Minibinder design against a Chromatiaceae DUF4154 domain-containing protein

A helical tyrosine stood out at this site on the DUF4154 domain-containing protein from Chromatiaceae, lying among leucines, alanines and a phenylalanine, with several arginines around the edges. The binder was a 64-residue minibinder with four helices. Every structure here was computed and every binding outcome inferred from those structures, with nothing measured.

Target sequence: MFDAPTRGRIGRALWLALCLTCVALPGTAGESADLTRGLKVAYLYNFTRFVEWPRQAAEVPFVIAVIGDDPLAAALRQLEREGRRVGAAPIRIVQADAVAQIGDARILFVGTAAAARLPAILEAVADRPVLLVGDSPGFVGHGVAINFFLKPDILGEGERLRFAIDPRALQGRGLKVSSRLYDVAELVR

Starting binder: MRRRLRRALEAFVLGALLNYDEVRNNPEVMRKLREVLRNAGLSDEEVERAIEEVLDYIDRFFRQ

In silico complex, binder last:
């Protein structure tokens, strides 16, 4: 994984300029997977701009839990290392083997390795104010609110990481979702 | 295929989503992005269209 410098705003822009140079070279499958994983981290962080969870004490961490994708959990810890917050709440990453280990997670990511367990996970978190996110085909329409997928470029042979949102999966969870999220997502009908 | 094109745009999106204020109007970042897109085989018109589209997409996350 690329280790981004966390110093100063100018340093981050220079780091990005160097990253653009590096990704322009022919890459391996591992490098492509790292970029896609980084995008998932960035999107998960930014979903917090569009979703309002029920009020909690100011010092309570904003927990993002991951089941079934250890590399994504590791990548998400960048948010902890950079001291990123949701409002006043510091972000904390929980890498869980089972849904019983997620604590008071506000976001729960269900990776492909746990896809078969989705029904049990849904039951365990029923009516809790948890934003469920995944990246497995078929998760949309089956209780997952946001699901990452690769979409072919209009003019190219490549694929871009996109995400779909299913408003029905948000009902009964006490989450308020900004209409602006629907402007950047693919809406499930 | 233009794998370099996809990677460059996705790397820009990644940087902008995490550090929007530092990236969005940074001349050095934009110069590098244009350079990479041009080297991936886009014409000048295609480069500017791709830039416009990616900035429009990113701005939707942060406007308002």
């Amino acid at each position: 994984m690329f280790d981004a410098p966390t110093r100063g705003r100018i340093g981050r822009a220079l780091w990005l300029a160097l990253c653009l140079t590096c990704v322009a070279l022919p890459g391996t499958a591992g490098e492509s997977a790292d970029l896609t994983r980084g995008l998932k981290v960035a999107y998960l962080y930014n979903f917090t701009r569009f979703v309002e969870w029920p009020r909690q004490a100011a010092e309570v961490p904003f927990v993002i839990a991951v089941i079934g994708d250890d590399p994504l959990a590791a990548a998400l810890r960048q948010l902890e290392r950079e001291g990123r917050r949701v409002g006043a709440a510091p972000i904390r990453i929980v890498q869980a083997d089972a849904v019983a280990q997620i604590g008071d997670a506000r976001i729960l990511f269900v990776g492909t390795a746990a896809a078969a367990r989705l029904p049990a996970i849904l039951e365990a978190v029923a009516d809790r104010p948890v934003l469920l996110v995944g990246d497995s085909p078929g998760f949309v329409g089956h209780g997952v609110a946001i699901n990452f997928f690769l979409k072919p470029d209009i003019l190219g042979e490549g694929e871009r990481l996109r995400f779909a949102i299913d408003p029905r999966a948000l009902q009964g969870r006490g989450l308020k979702v900004s209409s602006r999220l629907y402007d950047v997502a693919e809406l499930v009908r | 295929m233009r794998r370099r094109l996809r990677r460059a745009l996705e790397a820009f999106v990644l940087g902008a989503l995490l550090n929007y204020d530092e990236v969005r109007n940074n001349p050095e970042v934009m110069r590098k992005l244009r350079e990479v897109l041009r080297n991936a085989g886009l014409s000048d018109e295609e480069v500017e269209r791709a830039i416009e589209e990616v900035l429009d997409y990113i701005d939707r996350f942060f406007r308002q």

In the starting model, binder helix 1 ran along target L35, L39 and A42 to reach that tyrosine, Y43. Helices 2 and 3 covered target L16 and L20, and helix 4 lay against target Y43, R49 and F50. Each variant was made from the working design, the best so far, and compared with it. All mutations were in the binder.

Variant A8→F + F12→A + L18→V was flagged sharply down in predicted affinity. In helix 1, A8 and F12 had only grazed the target near its L20, while L18 had packed against target A42 and R84. The variant had no reliable pose, so the loss could not be traced to any one mutation.

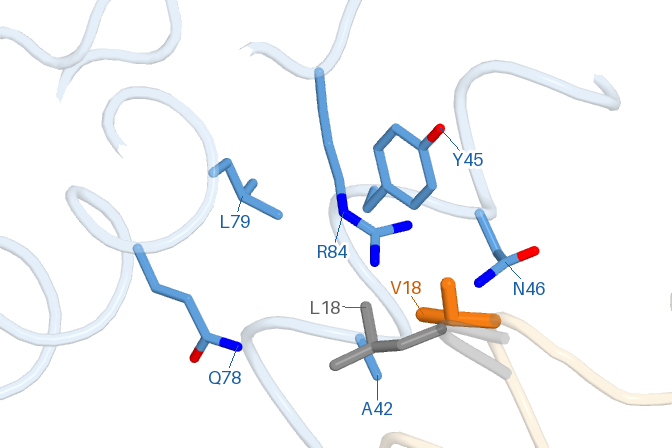
L18→V overlaid on the earlier pose near target A42 and R84, with the old side chain gray, the new one orange and target residues blue. Here and below, any dashes link polar atoms that lie close in one sampled model; the text goes by what most predictions agree on, which may be fewer bonds.

For F62→R, the predicted verdict was a greatly impaired binder. F62, in helix 4, had rested against target R49, and the variant could not be placed with confidence. An aromatic ring can lie favorably against arginine, whereas a second positive charge may have been repelled.

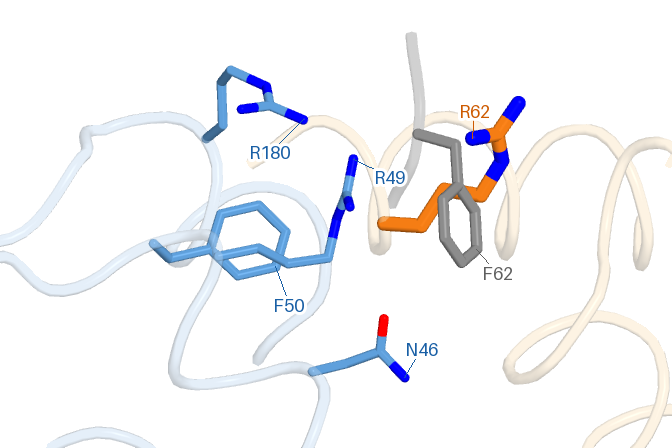
F62→R overlaid on the earlier pose near target R49 and F50.

R7→W + Y57→W + F61→I appeared to weaken modelled binding severely. W7 still packed on target V23 and L35 but lost the hydrogen bond to the target L25 backbone, and W57 lost the one to target Y43. F61 had nestled among target Y43, F50, F163 and V184, of which isoleucine reached only F50. Any of these losses could have contributed.

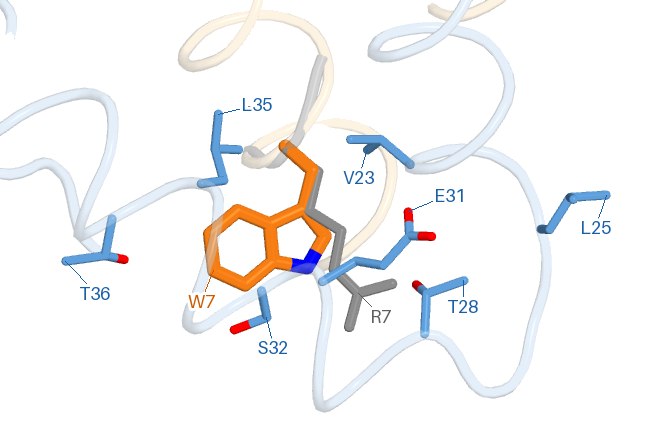
R7→W beside target V23, L25, S32 and L35.

M1→F + A8→G + F62→Y sent predicted affinity far down. M1 had made no stable contact and A8 only faint ones, while F62 had lain on target R49. No dependable pose emerged. Glycine may have loosened helix 1, or the added hydroxyl may have fitted poorly, but neither was tested alone.

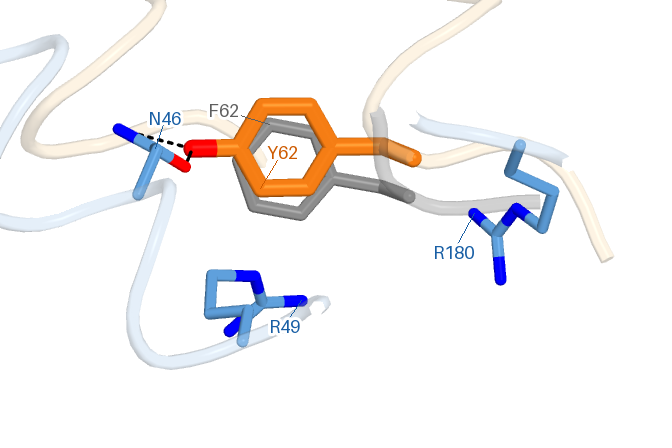
F62→Y near target N46, R49 and R180.

The L18→N variant was judged a much poorer binder in the prediction. Leucine had packed on target A42 and R84, with its backbone hydrogen-bonded to R84, and asparagine gave no convincing complex. The two are similar in size, which suggested that this spot needed a nonpolar surface.

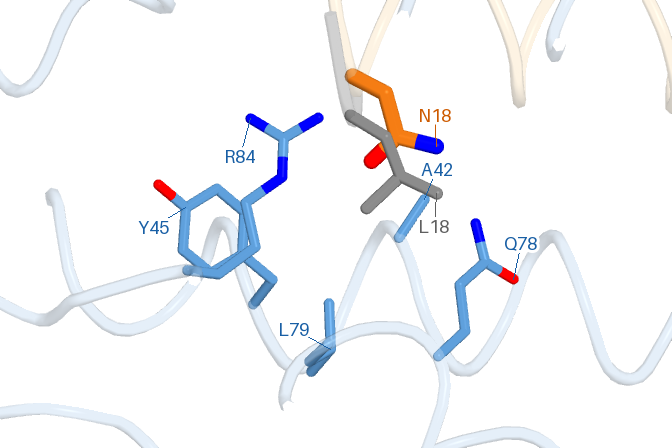
L18→N near target A42, Y45 and R84.

L17→M appeared to impair predicted binding greatly. Methionine preserved this helix 1 position's packing on target Y43 and N46 and its backbone hydrogen bond to N46, but no longer touched target A42. Leucine's fork probably filled the space better than a flexible, unbranched chain, although the visible change was small for so large a drop.

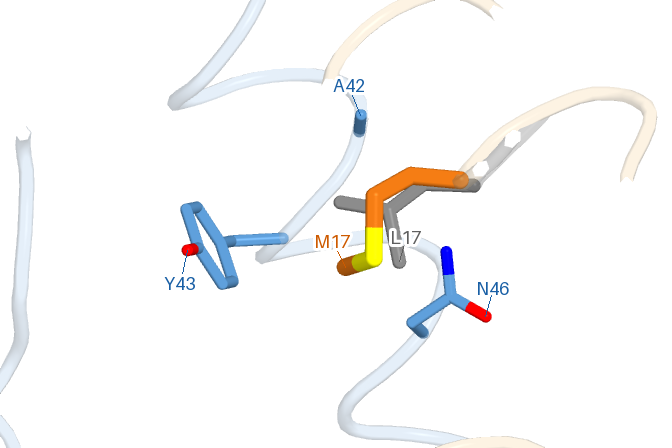
L17→M among target A42, Y43 and N46.

With R6→V, predicted affinity was flagged up. Arginine, early in helix 1, had hydrogen-bonded to target S32 and the E159 backbone. Valine gave up both bonds and packed on target D153 and G158. Binder E10 gained contact with target R160, while a few packing contacts elsewhere disappeared. A compact side chain may have sat more easily against this target loop than a long, charged one. This variant became the working design.

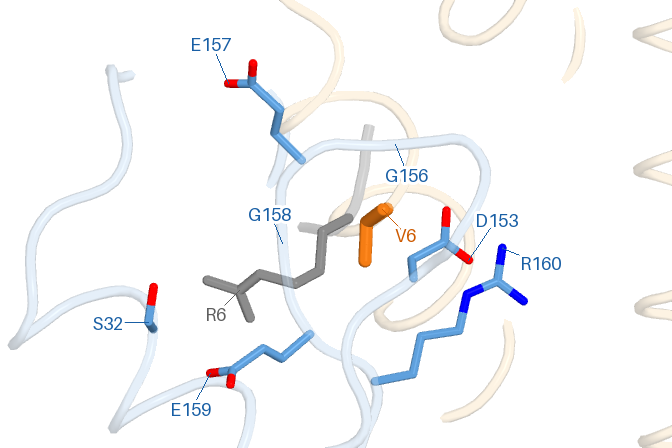
R6→V near target S32, D153, G158 and E159.

The computed verdict on L14→A + R60→K + F61→M was a far weaker binder. Alanine kept target L39 but fell short of G38, and lysine touched target V184 as arginine had. Methionine retained target F50 and V184 but lost Y43, F163 and the backbone hydrogen bond to R49. Thinner hydrophobic packing in both helices 1 and 4 was a plausible cause.

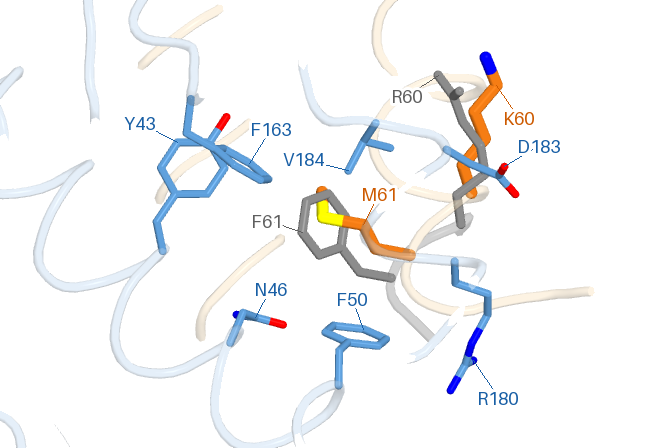
F61→M and R60→K near target Y43, F50, F163 and V184.

A8→R + E22→Q + F61→T appeared to damage modelled binding badly, and no trustworthy pose remained. In the working design, A8 had no lasting contact and E22, in helix 2, only brushed the target around its R12. Replacing the well-packed F61 ring with a small polar side chain was the most obvious suspect, though it was not isolated.

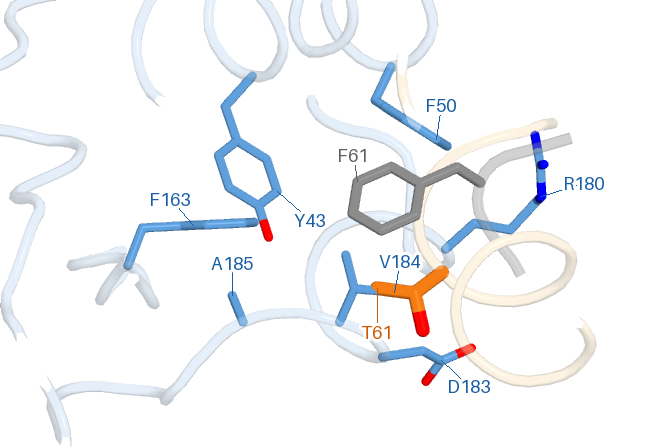
F61→T overlaid on the earlier pose near target Y43, F50 and V184.

Y57→F left predicted affinity about flat. Removing the hydroxyl from this helix 4 residue ended its hydrogen bond to target Y43, but the ring packed on Y43 instead, and binder F61 gained contact with target N46. The hydrogen bond therefore seemed dispensable. The working design kept tyrosine.

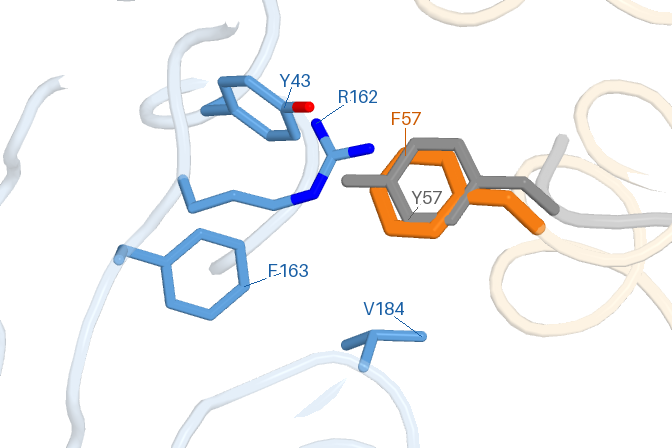
Y57→F beside target Y43, R162 and V184.

The R3→K variant came out as a roughly equivalent binder in the prediction. Arginine had skimmed target G27 and E157, and lysine skimmed only E157. Preserving the charge at this peripheral position evidently changed little, and the mutation was not carried forward.

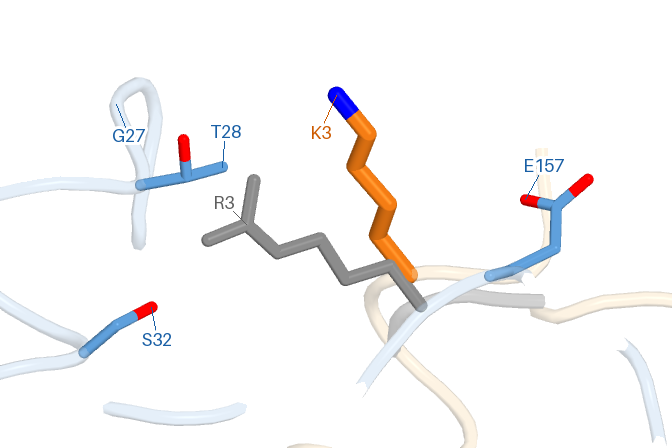
R3→K near target G27 and E157.

L17→I appeared to reduce predicted binding drastically. Leucine had fitted against target A42, Y43 and N46, but its isomer yielded no credible pose. Isoleucine branches closer to the backbone, so this result and the methionine one together suggested that leucine's shape mattered beyond its hydrophobicity.

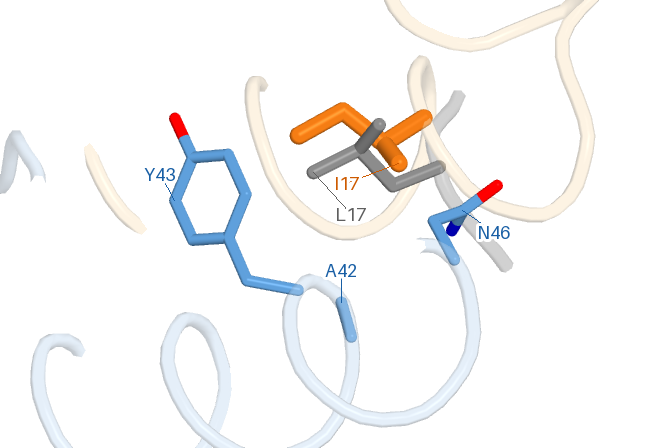
L17→I overlaid on the earlier pose near target A42, Y43 and N46.

For R4→L + G15→M + V23→K, the predicted affinity flag was steeply down. Binder R4 had only lightly touched target C22 and V23, and binder G15 and V23 had no persistent target contacts. Those contacts did not explain why the variant lacked a reliable pose. Added bulk at the glycine might have disturbed the binder's own fold.

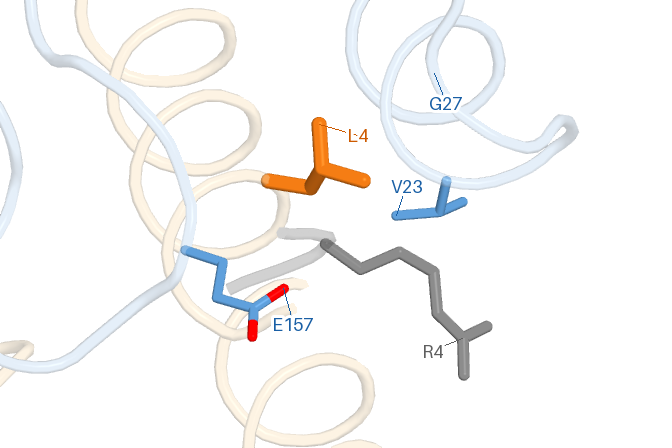
R4→L overlaid on the earlier pose near target V23, G27 and E157.

L18→F was rated a severely impaired binder by the prediction. The model could not settle on a pose once a ring replaced the leucine that had met target A42 and R84. Phenylalanine was probably too bulky. Alongside the asparagine result, this implied limits on both size and polarity.

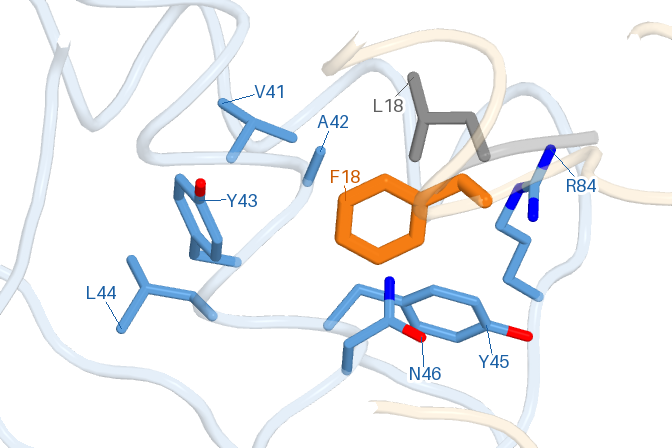
L18→F overlaid on the earlier pose near target A42, Y45 and R84.

E10→I appeared to weaken computed binding greatly, leaving the pose uncertain. In the working design, this helix 1 glutamate packed on target L39 and R160, hydrogen-bonded to the target L161 backbone and formed a salt bridge with target R162. Isoleucine could supply neither polar interaction, which likely removed an anchor to the target's strand.

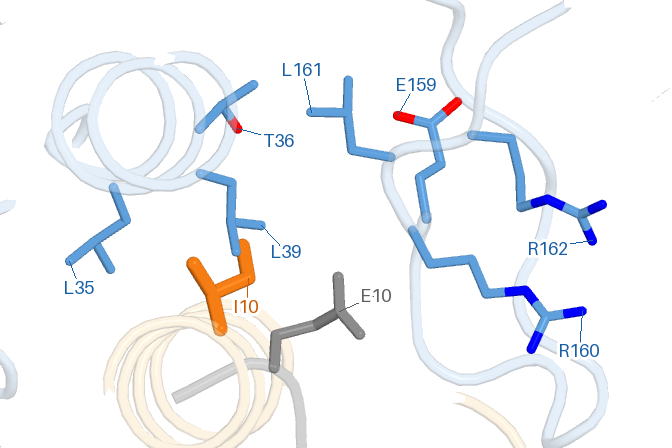
E10→I near target L39, R160, L161 and R162.

Y57→L brought predicted affinity down sharply. The tyrosine had hydrogen-bonded to target Y43, and the leucine variant had no well-defined pose. Since phenylalanine had been tolerated without that bond, the missing aromatic ring was the likelier cause.

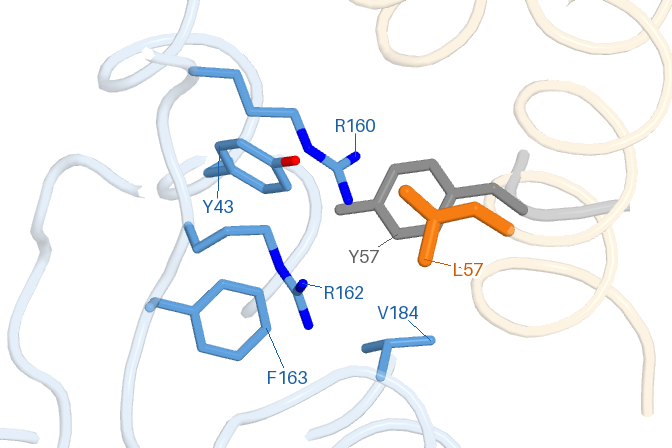
Y57→L near target Y43, R162 and F163.

The predicted verdict on N25→D + V54→A + R60→K was an improved binder. Positions 25, in a loop, and 54, in helix 4, had no sustained target contact before or after. K60 kept the packing on target V184 and gained a backbone hydrogen bond to target R180, while binder R63 lost its own bond to R180. Binder R7 added a hydrogen bond to the target V23 backbone, and binder V36 regained target A24. The binder may have settled slightly differently, but no single mutation could be credited. All three entered the working design.

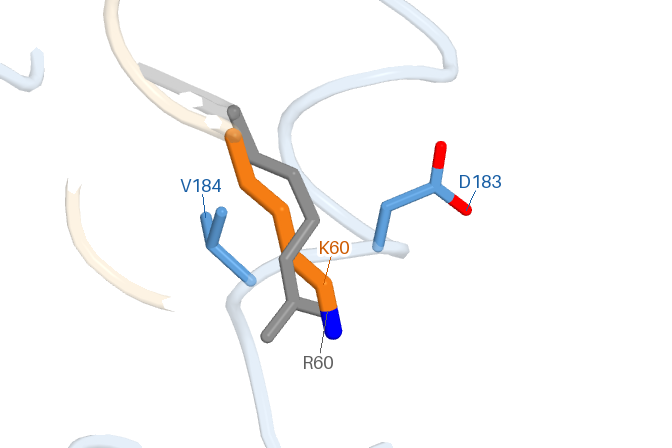
R60→K beside target D183 and V184.

R7→H + F61→L + R63→K appeared to impair modelled binding, plainly but not drastically. Histidine kept the packing on target V23 and L35 but lost the hydrogen bonds to the target V23 and L25 backbones. Leucine held target F50 and V184 and added packing on R180 and L181, yet lost Y43 and the backbone bond to R49. K63 gained a backbone bond to target R180, while binder L18 and N19 lost contacts with target R84. The new contacts apparently did not offset the losses, and the working design stayed unchanged.

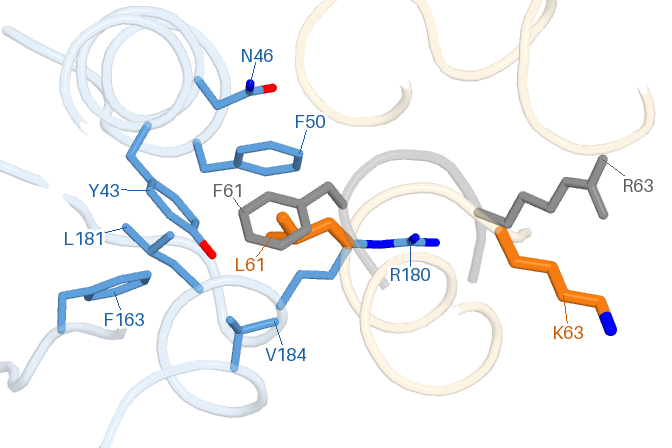
F61→L and R63→K near target Y43, F50, R180 and V184.

The best design overall carried R6→V + N25→D + V54→A + R60→K. It was predicted to bind better than the starting design, with a confidently modelled interface.

Final binder: MRRRLVRALEAFVLGALLNYDEVRDNPEVMRKLREVLRNAGLSDEEVERAIEEALDYIDKFFRQ

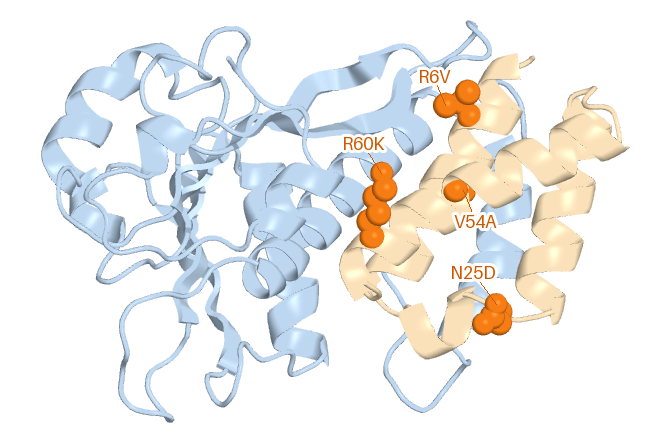
The whole final complex, with the target pale blue, the binder pale orange and side chains that differ from the start as orange spheres.

For this target, the predictions favored leucines at binder positions 17 and 18, against target A42, Y43 and R84, and glutamate at 10, facing target L161 and R162. In helix 4 they favored tyrosine or phenylalanine at 57, beside target Y43, and phenylalanine at 62, against target R49. Valine was preferred to arginine at 6, next to the target loop around G158. Phenylalanine at 61, among target Y43, F50 and V184, and arginine at 7, bonded to the target backbone, also looked worth keeping, although they were only ever replaced alongside other mutations. D25, A54 and K60 were supported only as a set. The predictions argued against reshaping either leucine, putting a nonpolar residue at 10, removing the ring at 57 or placing a positive charge at 62.